Target, UPF0102 protein UY33_C0036G0012 from Candidatus Amesbacteria: MKVFNREVGRRGEEIAAGFLQRKGYELVLRNYSTRYGEIDLICRGNGVIVFVEVKAKKGLKFGRPEEMFTRYKLEKVKRMATVYLEGRDVPCRIDMVAVVLDEFNRPVEIKHYQNVT
Starting binder, a nanobody: EVQLVESGGGLVRAGGSLRLSCAASLRTRSLDDYSVGWFRQDPGKEREFVAAILIALDFISYPDSVKGRFTISKDNARNAVYLQMNNLKPEDTAVYYCAVSDLFSRDPGDYLYWGQGTQVTVSS

A model of the two together, with the target as the first chain:
């Protein structure tokens, strides 16, 4: 279970990064981590710093990946964004990318939800 | 803005094949900026997902009901997407629509621009 979740999460992050880059986002960092938590992707687009949480699942048997992004996790991402910015007053937002994979870890859905705050 | 025209529908006997085409006209953007989806609809029912391709990355999605029988493909030079439908069954009878999305999605609600549809009829 946990091993599948880590592999699925890593694959989902790879897919989300490629999807965002194809849409014109610049990938700044992956897996930014502190004692307060982790941000999956940090991107830049149209002068805005975008903090991206990636949620991935294999199939939909156990619900959609969007259901994994709770208000509690959103507040953790907000705190992490504050740490990353170090007081800089720049435009930013928080996005989510939801990825559904098939049994061979190929994406069958990718949805990008902008400004999930 | 995107305009889409479907073609290739018709009447075919069960077990037969059809190839649908979706021709796109784009003002300033490339078809590479989008996913193209095929959906179908029976009268009085909601639109059903049939196939999707994320053009730039070649990610392809099918529901179980058509997997192995239908193949979606692209022709970037012509700004076109095709749906090759093999081993057709009477339950495949529907109006088929192509559509484009900024996402890679099976949900018709995520699609921004739609064609007018082409009828496919599969007789027993």
């Amino acid at each position: 279970m946990k091993v599948f979740n880590r592999e699925v999460g890593r694959r989902g992050e790879e897919i989300a990064a490629g999807f965002l880059q194809r849409k014109g986002y610049e990938l700044v960092l992956r897996n930014y981590s502190t004692r307060y938590g982790e941000i999956d992707l940090i991107c830049r687009g149209n002068g805005v710093i975008v903090f991206v949480e990636v949620k991935a699942k294999k199939g939909l048997k156990f619900g959609r990946p969007e259901e994994m992004f709770t208000r509690y996790k959103l507040e953790k991402v907000k705190r992490m964004a504050t740490v990353y910015l170090e007081g800089r007053d720049v435009p930013c937002r928080i996005d989510m990318v939801a990825v559904v994979l098939d049994e061979f870890n190929r994406p069958v859905e990718i949805k990008h939800y902008q400004n999930v705050t | 803005e995107v305009q889409l025209v479907e073609s290739g529908g018709g009447l075919v006997r069960a077990g037969g094949s059809l190839r649908l085409s979706c021709a796109a006209s784009l003002r300033t953007r490339s078809l590479d900026d989008y996913s193209v989806g095929w959906f179908r609809q029976d009268p009085g029912k909601e639109r059903e997902f049939v196939a999707a391709i994320l053009i730039a990355l070649d990610f392809i999605s099918y529901p179980d009901s058509v997997k192995g029988r239908f193949t979606i493909s692209k022709d970037n030079a012509r700004n076109a997407v095709y749906l090759q439908m093999n081993n057709l069954k009477p339950e495949d009878t529907a109006v088929y629509y192509c559509a484009v999305s900024d996402l890679f999605s099976r949900d018709p609600g995520d699609y921004l621009y739609w064609g007018q549809g082409t009828q496919v009829t599969v007789s027993s």

Residues are numbered sequentially along each chain as shown. All structures here are computed, and every effect on binding is a model's estimate from a predicted interface, untested by experiment.

The target's site has two parts. One is helical, with F19 and the positively charged R22 and K23 at its center. The other is a strand, V108 to H112, entered through the loop residue P107. In the starting model, the binder's CDR1 and CDR2 cover the helical part: D33 forms a salt bridge with R22, L54 rests on F19, and A56 lies against R22. F59, also in CDR2, reaches P107 and I110, while the S61 side chain hydrogen-bonds to the backbone of V108. CDR3 follows the strand. There F104 packs against V108, E109 and I110 and pairs backbone to backbone with I110, L103 covers K111 and H112, R106 lies on E109, and D107 and D110 form salt bridges with K111. This design is the first reference.

Carrying L54Y in CDR2 and F104T in CDR3, the binder is predicted to attach to the target much less firmly. L54 had covered the target's F19, and F104 had packed along V108, E109 and I110. The model gives the variant no trustworthy placement, so its new contacts can't be read. Threonine is smaller and more polar than phenylalanine, which may leave the strand poorly covered. The reference stands.

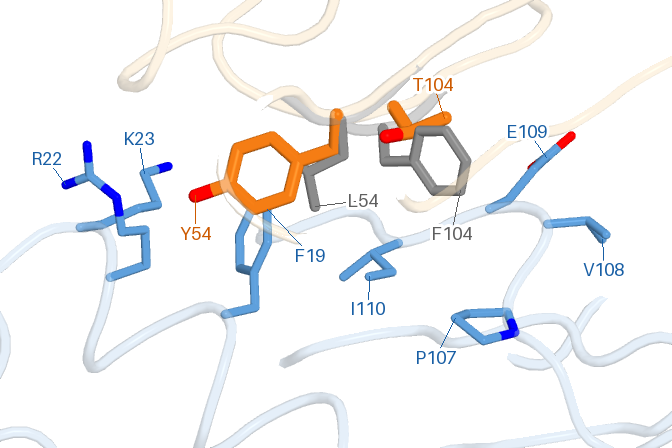
Edits L54Y and F104T near target residues F19, R22, V108, E109 and I110, with the old side chains gray, the new ones orange and the target blue, the variant being laid onto the earlier design's pose. These views use one predicted model apiece and draw its polar contacts as dashes; only those that persist from model to model count as bonds in the text.

Computed S105R and R106N, both in CDR3, against the reference: strongly negative for binding. S105 makes only slight contact with the target's K111, while R106 lies along E109. The variant's pose is too uncertain to show what replaces these contacts. R105 would bring positive charge toward K111, itself positive, so repulsion is a plausible cause. Neither edit is kept.

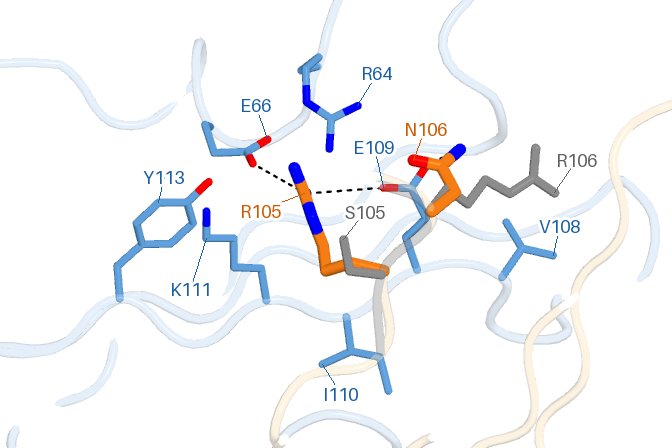
Edits S105R and R106N near target residues E109, I110 and K111.

Following D32E in CDR1 and L54W in CDR2, the binder–target complex shows impaired predicted binding, by a plain margin. D32 had only grazed the target's R22, and E32 now forms a salt bridge with it. W54 still packs on F19, as L54 did. The listed contacts therefore don't explain the loss, though tryptophan's extra bulk may fit less comfortably. The reference is unchanged.

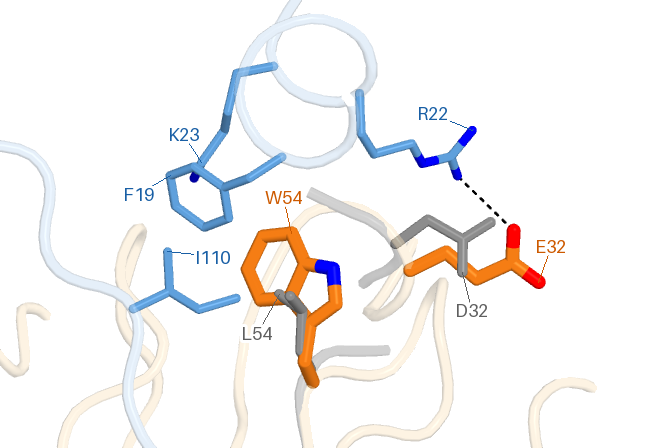
Edits D32E and L54W near target residues F19, R22 and K23.

In terms of binding the target, D32L in CDR1 and A56R in CDR2 presumably make the binder far inferior to the reference. Both positions face the target's R22, D32 lightly and A56 in closer packing. No reliable pose emerges for the variant. Placing an arginine at 56, against another arginine, probably sets like charges against each other. Both edits are dropped.

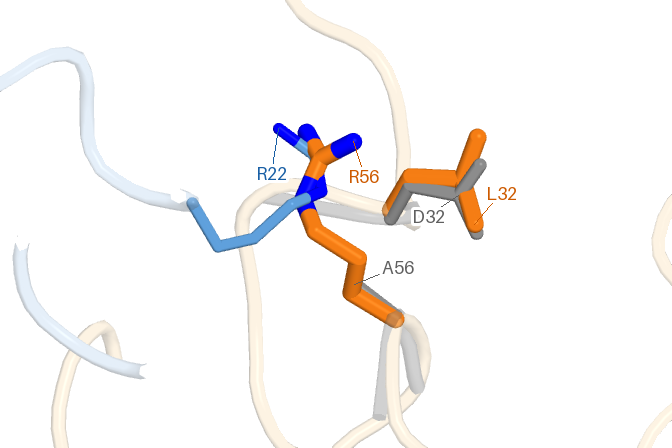
Edits D32L and A56R near target residue R22, with the variant laid onto the earlier design's pose.

In the variant with L57M in CDR2 and F104W in CDR3, the bond with the target is predicted to be much weaker than in the reference. L57 sits at the edge of the target's G18 and F19, and F104 is the residue packed along the strand. The model can't settle the variant's pose. Tryptophan is larger than phenylalanine and may be too bulky for the space at 104. The reference holds.

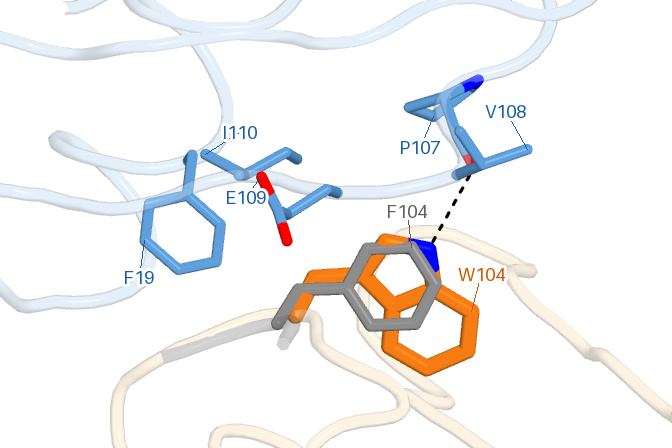
Edit F104W near target residues V108, E109 and I110.

D102R with S105T, both in CDR3, is likely a large setback for binding. The backbone of D102 had hydrogen-bonded to the target's K23. R102 loses that bond and only brushes F19, while T105 touches E109 and K111 as lightly as S105 touched K111. Arginine also replaces a negative charge with a positive one near K23, which may add repulsion. Neither edit goes forward.

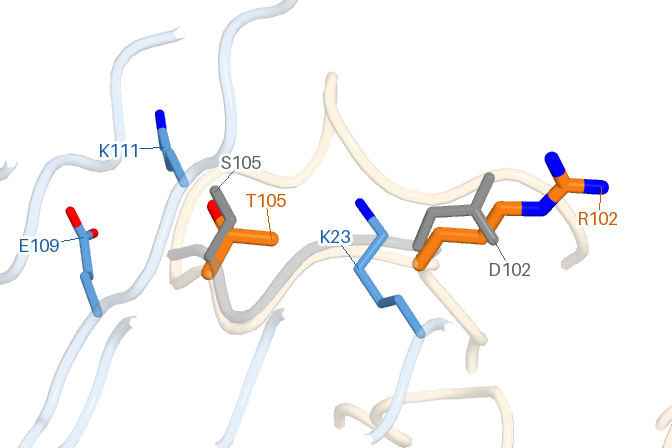
Edits D102R and S105T near target residues K23, E109 and K111.

Carrying F59Y in CDR2 and L103D in CDR3, the binder is predicted to attach to the target more firmly. Y59 keeps the packing of F59 on the target's P107 and I110. D103 still packs on K111, gives up the packing on H112, and gains a side-chain hydrogen bond to H112's backbone. D32 also forms a salt bridge with R22. A negative charge beside K111 is a likely advantage, though the two edits can't be separated. Both carry forward in the new reference.

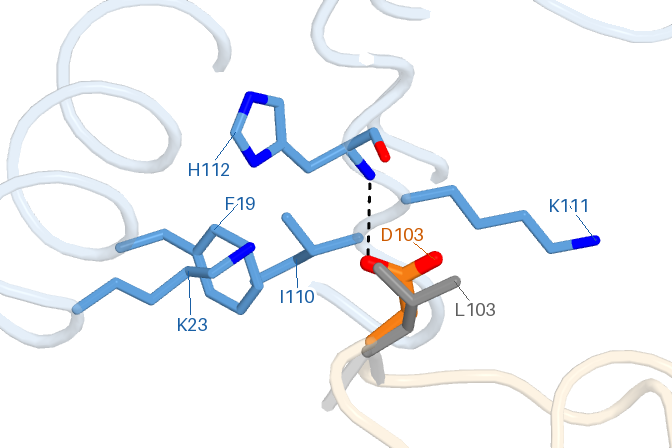
Edit L103D near target residues K111 and H112.

Computed A56T in CDR2 and S105N in CDR3 against the new reference: strongly negative for binding. T56 still packs on the target's R22, L54 now reaches R22 too, and N105 packs on E109 and K111, where S105 made little contact. The salt bridge between D32 and R22 disappears. Losing that charge pairing may contribute, but the contacts don't fully account for so large a drop. The reference stays.

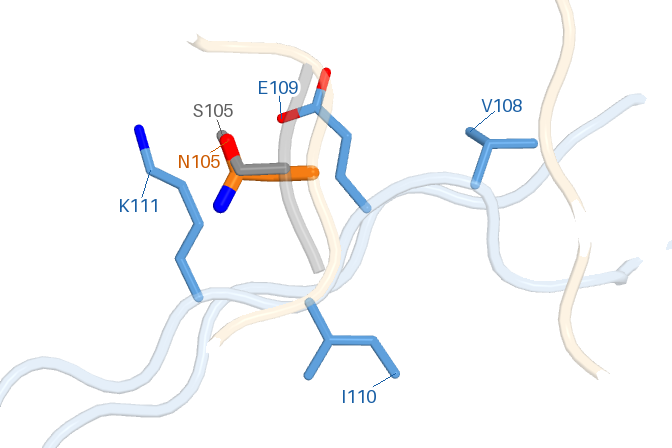
Edit S105N near target residues E109 and K111.

Following Y59V in CDR2 and D103W in CDR3, the binder–target complex shows badly impaired predicted binding. Y59 had packed on the target's P107 and I110, and D103 had paired with K111 and the backbone of H112. The variant has no dependable pose. Tryptophan has no negative charge to offer K111, which may be part of the loss. Both edits are left behind.

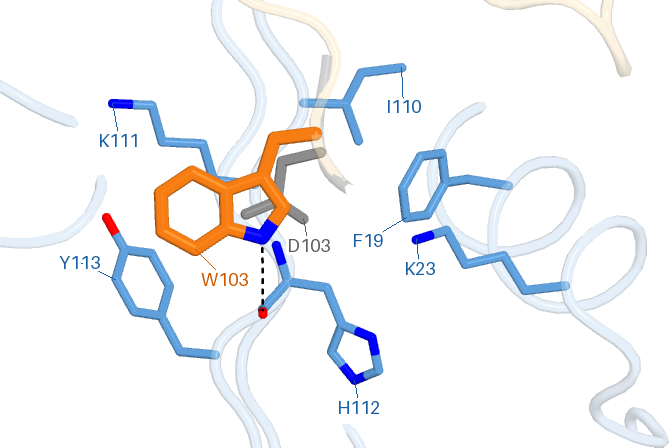
Edit D103W near target residues K111 and H112.

In terms of binding the target, Y59W in CDR2 and D103M in CDR3 presumably make the binder far inferior to the reference. W59 spreads over more of the target, adding I15 and F19 to P107 and I110, and the backbone of R106 gains a hydrogen bond to E109. M103 still packs on K111 but loses the bond to H112's backbone, and D32 loses its salt bridge with R22. Added packing may not repay those lost polar contacts. The reference remains.

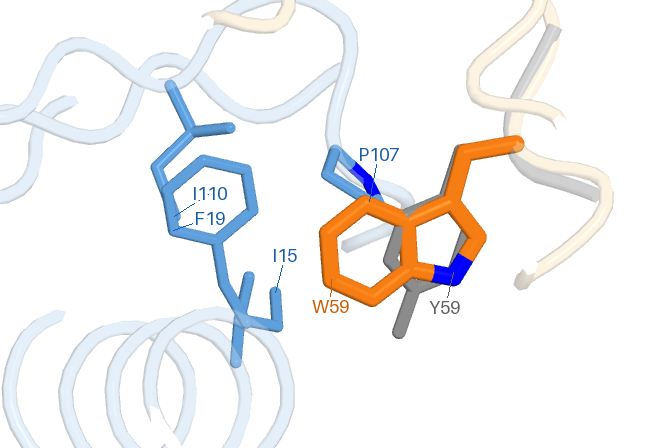
Edit Y59W near target residues I15, F19, P107 and I110.

In the variant with D102E and F104L, both in CDR3, the bond with the target is predicted to be stronger than in the reference. E102 grazes the target's F19 and K23 just as D102 did. L104 keeps the packing on V108, E109 and I110 and the backbone pairing with I110. With the contacts unchanged, they don't explain the gain, nor do they show which edit matters. Both join the reference.

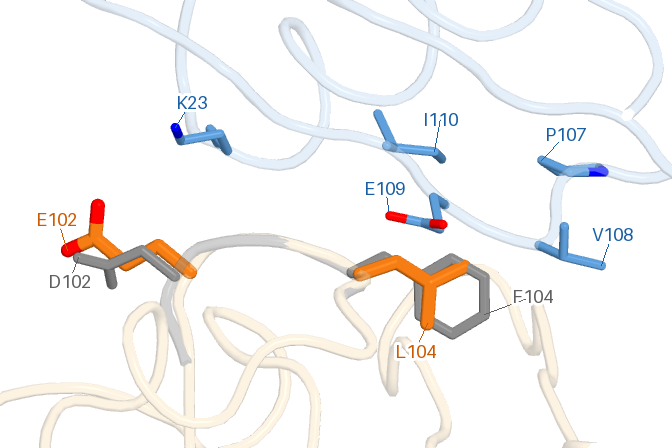
Edits D102E and F104L near target residues K23, V108, E109 and I110.

L57V in CDR2 with S105P in CDR3 is likely a large setback for binding. In the reference, L57 packs on the target's R22, whereas V57 has no steady contact. P105 only skims E109, I110 and K111. D103 turns toward F19 and K23, forming a salt bridge with K23. Valine is smaller than leucine, which may explain the lost cover over R22. Neither edit is adopted.

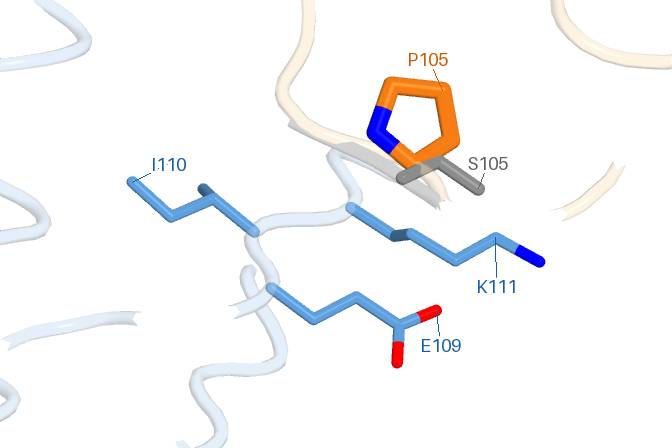
Edit S105P near target residues E109, I110 and K111.

Carrying Y59L in CDR2 and R106S in CDR3, the binder is predicted to attach to the target less firmly, by a plain margin. L59 keeps P107 but loses I110. S106 trades the packing of R106 on E109 for a hydrogen bond to that residue. Leucine lacks the broad aromatic ring of tyrosine, which may cost the contact with I110. The reference is kept.

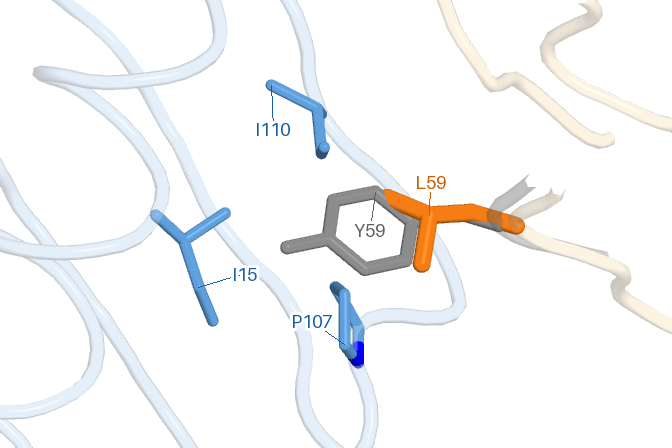
Edit Y59L near target residues P107 and I110.

Computed L57F in CDR2 and D107E in CDR3 against the reference: positive for binding. L57 had packed on the target's R22 alone, and F57 covers G18, F19 and R22. E107 touches K111 as lightly as D107 did in the reference. D33 also regains a salt bridge with R22. The wide aromatic ring probably suits this patch, though D107E came with it and may share the credit. Both edits enter the reference.

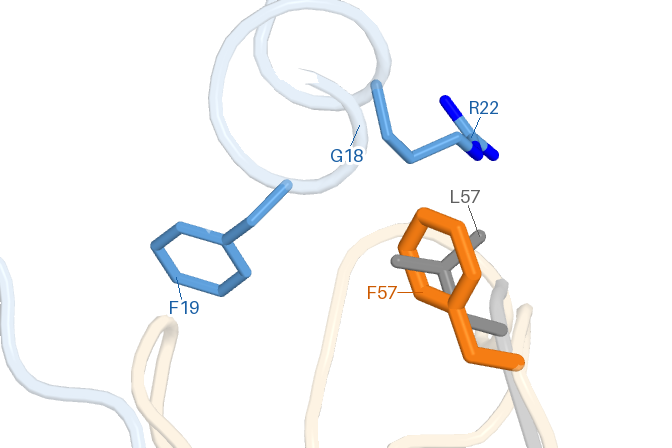
Edit L57F near target residues G18, F19 and R22.

Following F57I in CDR2 and L104I in CDR3, the binder–target complex shows badly impaired predicted binding. F57 had covered the target's G18, F19 and R22, and L104 had packed along V108, E109 and I110. No confident placement is available for the variant. Isoleucine has no aromatic ring to spread over the helical patch, a possible cause. The reference is unchanged.

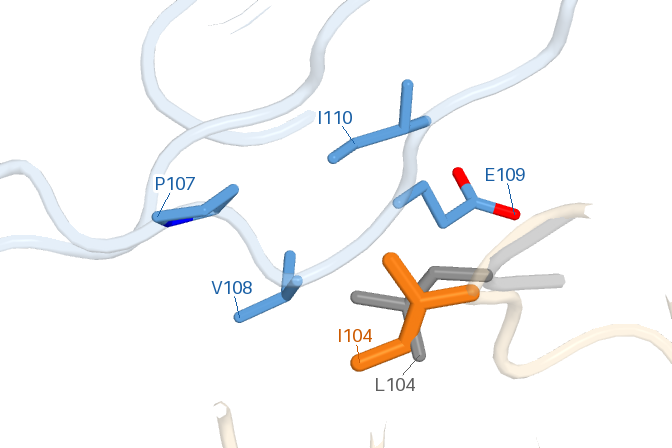
Edit L104I near target residues V108, E109 and I110.

The best design overall therefore carries L57F, F59Y, D102E, L103D, F104L and D107E, and is predicted to bind far better than the starting nanobody.
Best design: EVQLVESGGGLVRAGGSLRLSCAASLRTRSLDDYSVGWFRQDPGKEREFVAAILIAFDYISYPDSVKGRFTISKDNARNAVYLQMNNLKPEDTAVYYCAVSEDLSREPGDYLYWGQGTQVTVSS

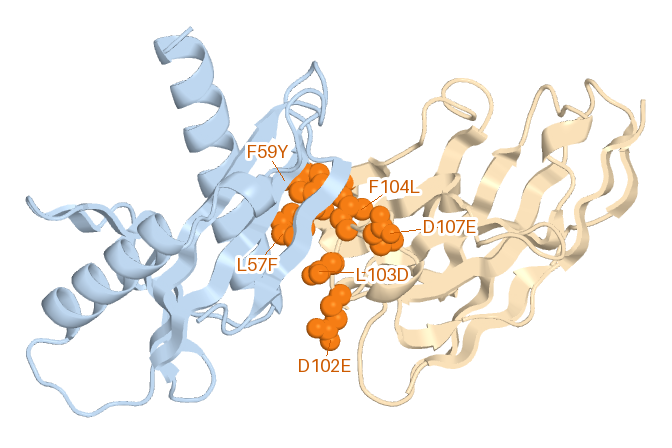
The whole complex of the best design, with the target pale blue, the binder pale orange, and the side chains that differ from the start shown as orange spheres.

What this target wants, as far as the predictions show, is a binder that matches both halves of the site. Over the helical part, they favor phenylalanine at 57, spread across G18, F19 and R22; methionine, valine and isoleucine all came in losing pairs. Leucine at 54 and small alanine at 56 are best left alone, and an acid at 33 suits the positive charge of R22. At 59, an aromatic ring of moderate size, tyrosine, is favored against P107 and I110 over valine, leucine or the larger tryptophan.

Along the strand, position 104 calls for a hydrophobic side chain that packs while the backbone pairs with I110. Leucine is favored there, and threonine, tryptophan and isoleucine are not. Aspartate at 103 serves K111 and the backbone of H112, D110 adds a salt bridge with K111, and R106 is worth keeping against E109. Serine at 105 touches little, yet every variant that replaced it fared much worse. What to avoid is positive charge facing R22, K23 or K111, and extra contact bought at the cost of polar pairing. Since every variant combined two edits, these preferences belong to pairs first and to single residues only tentatively.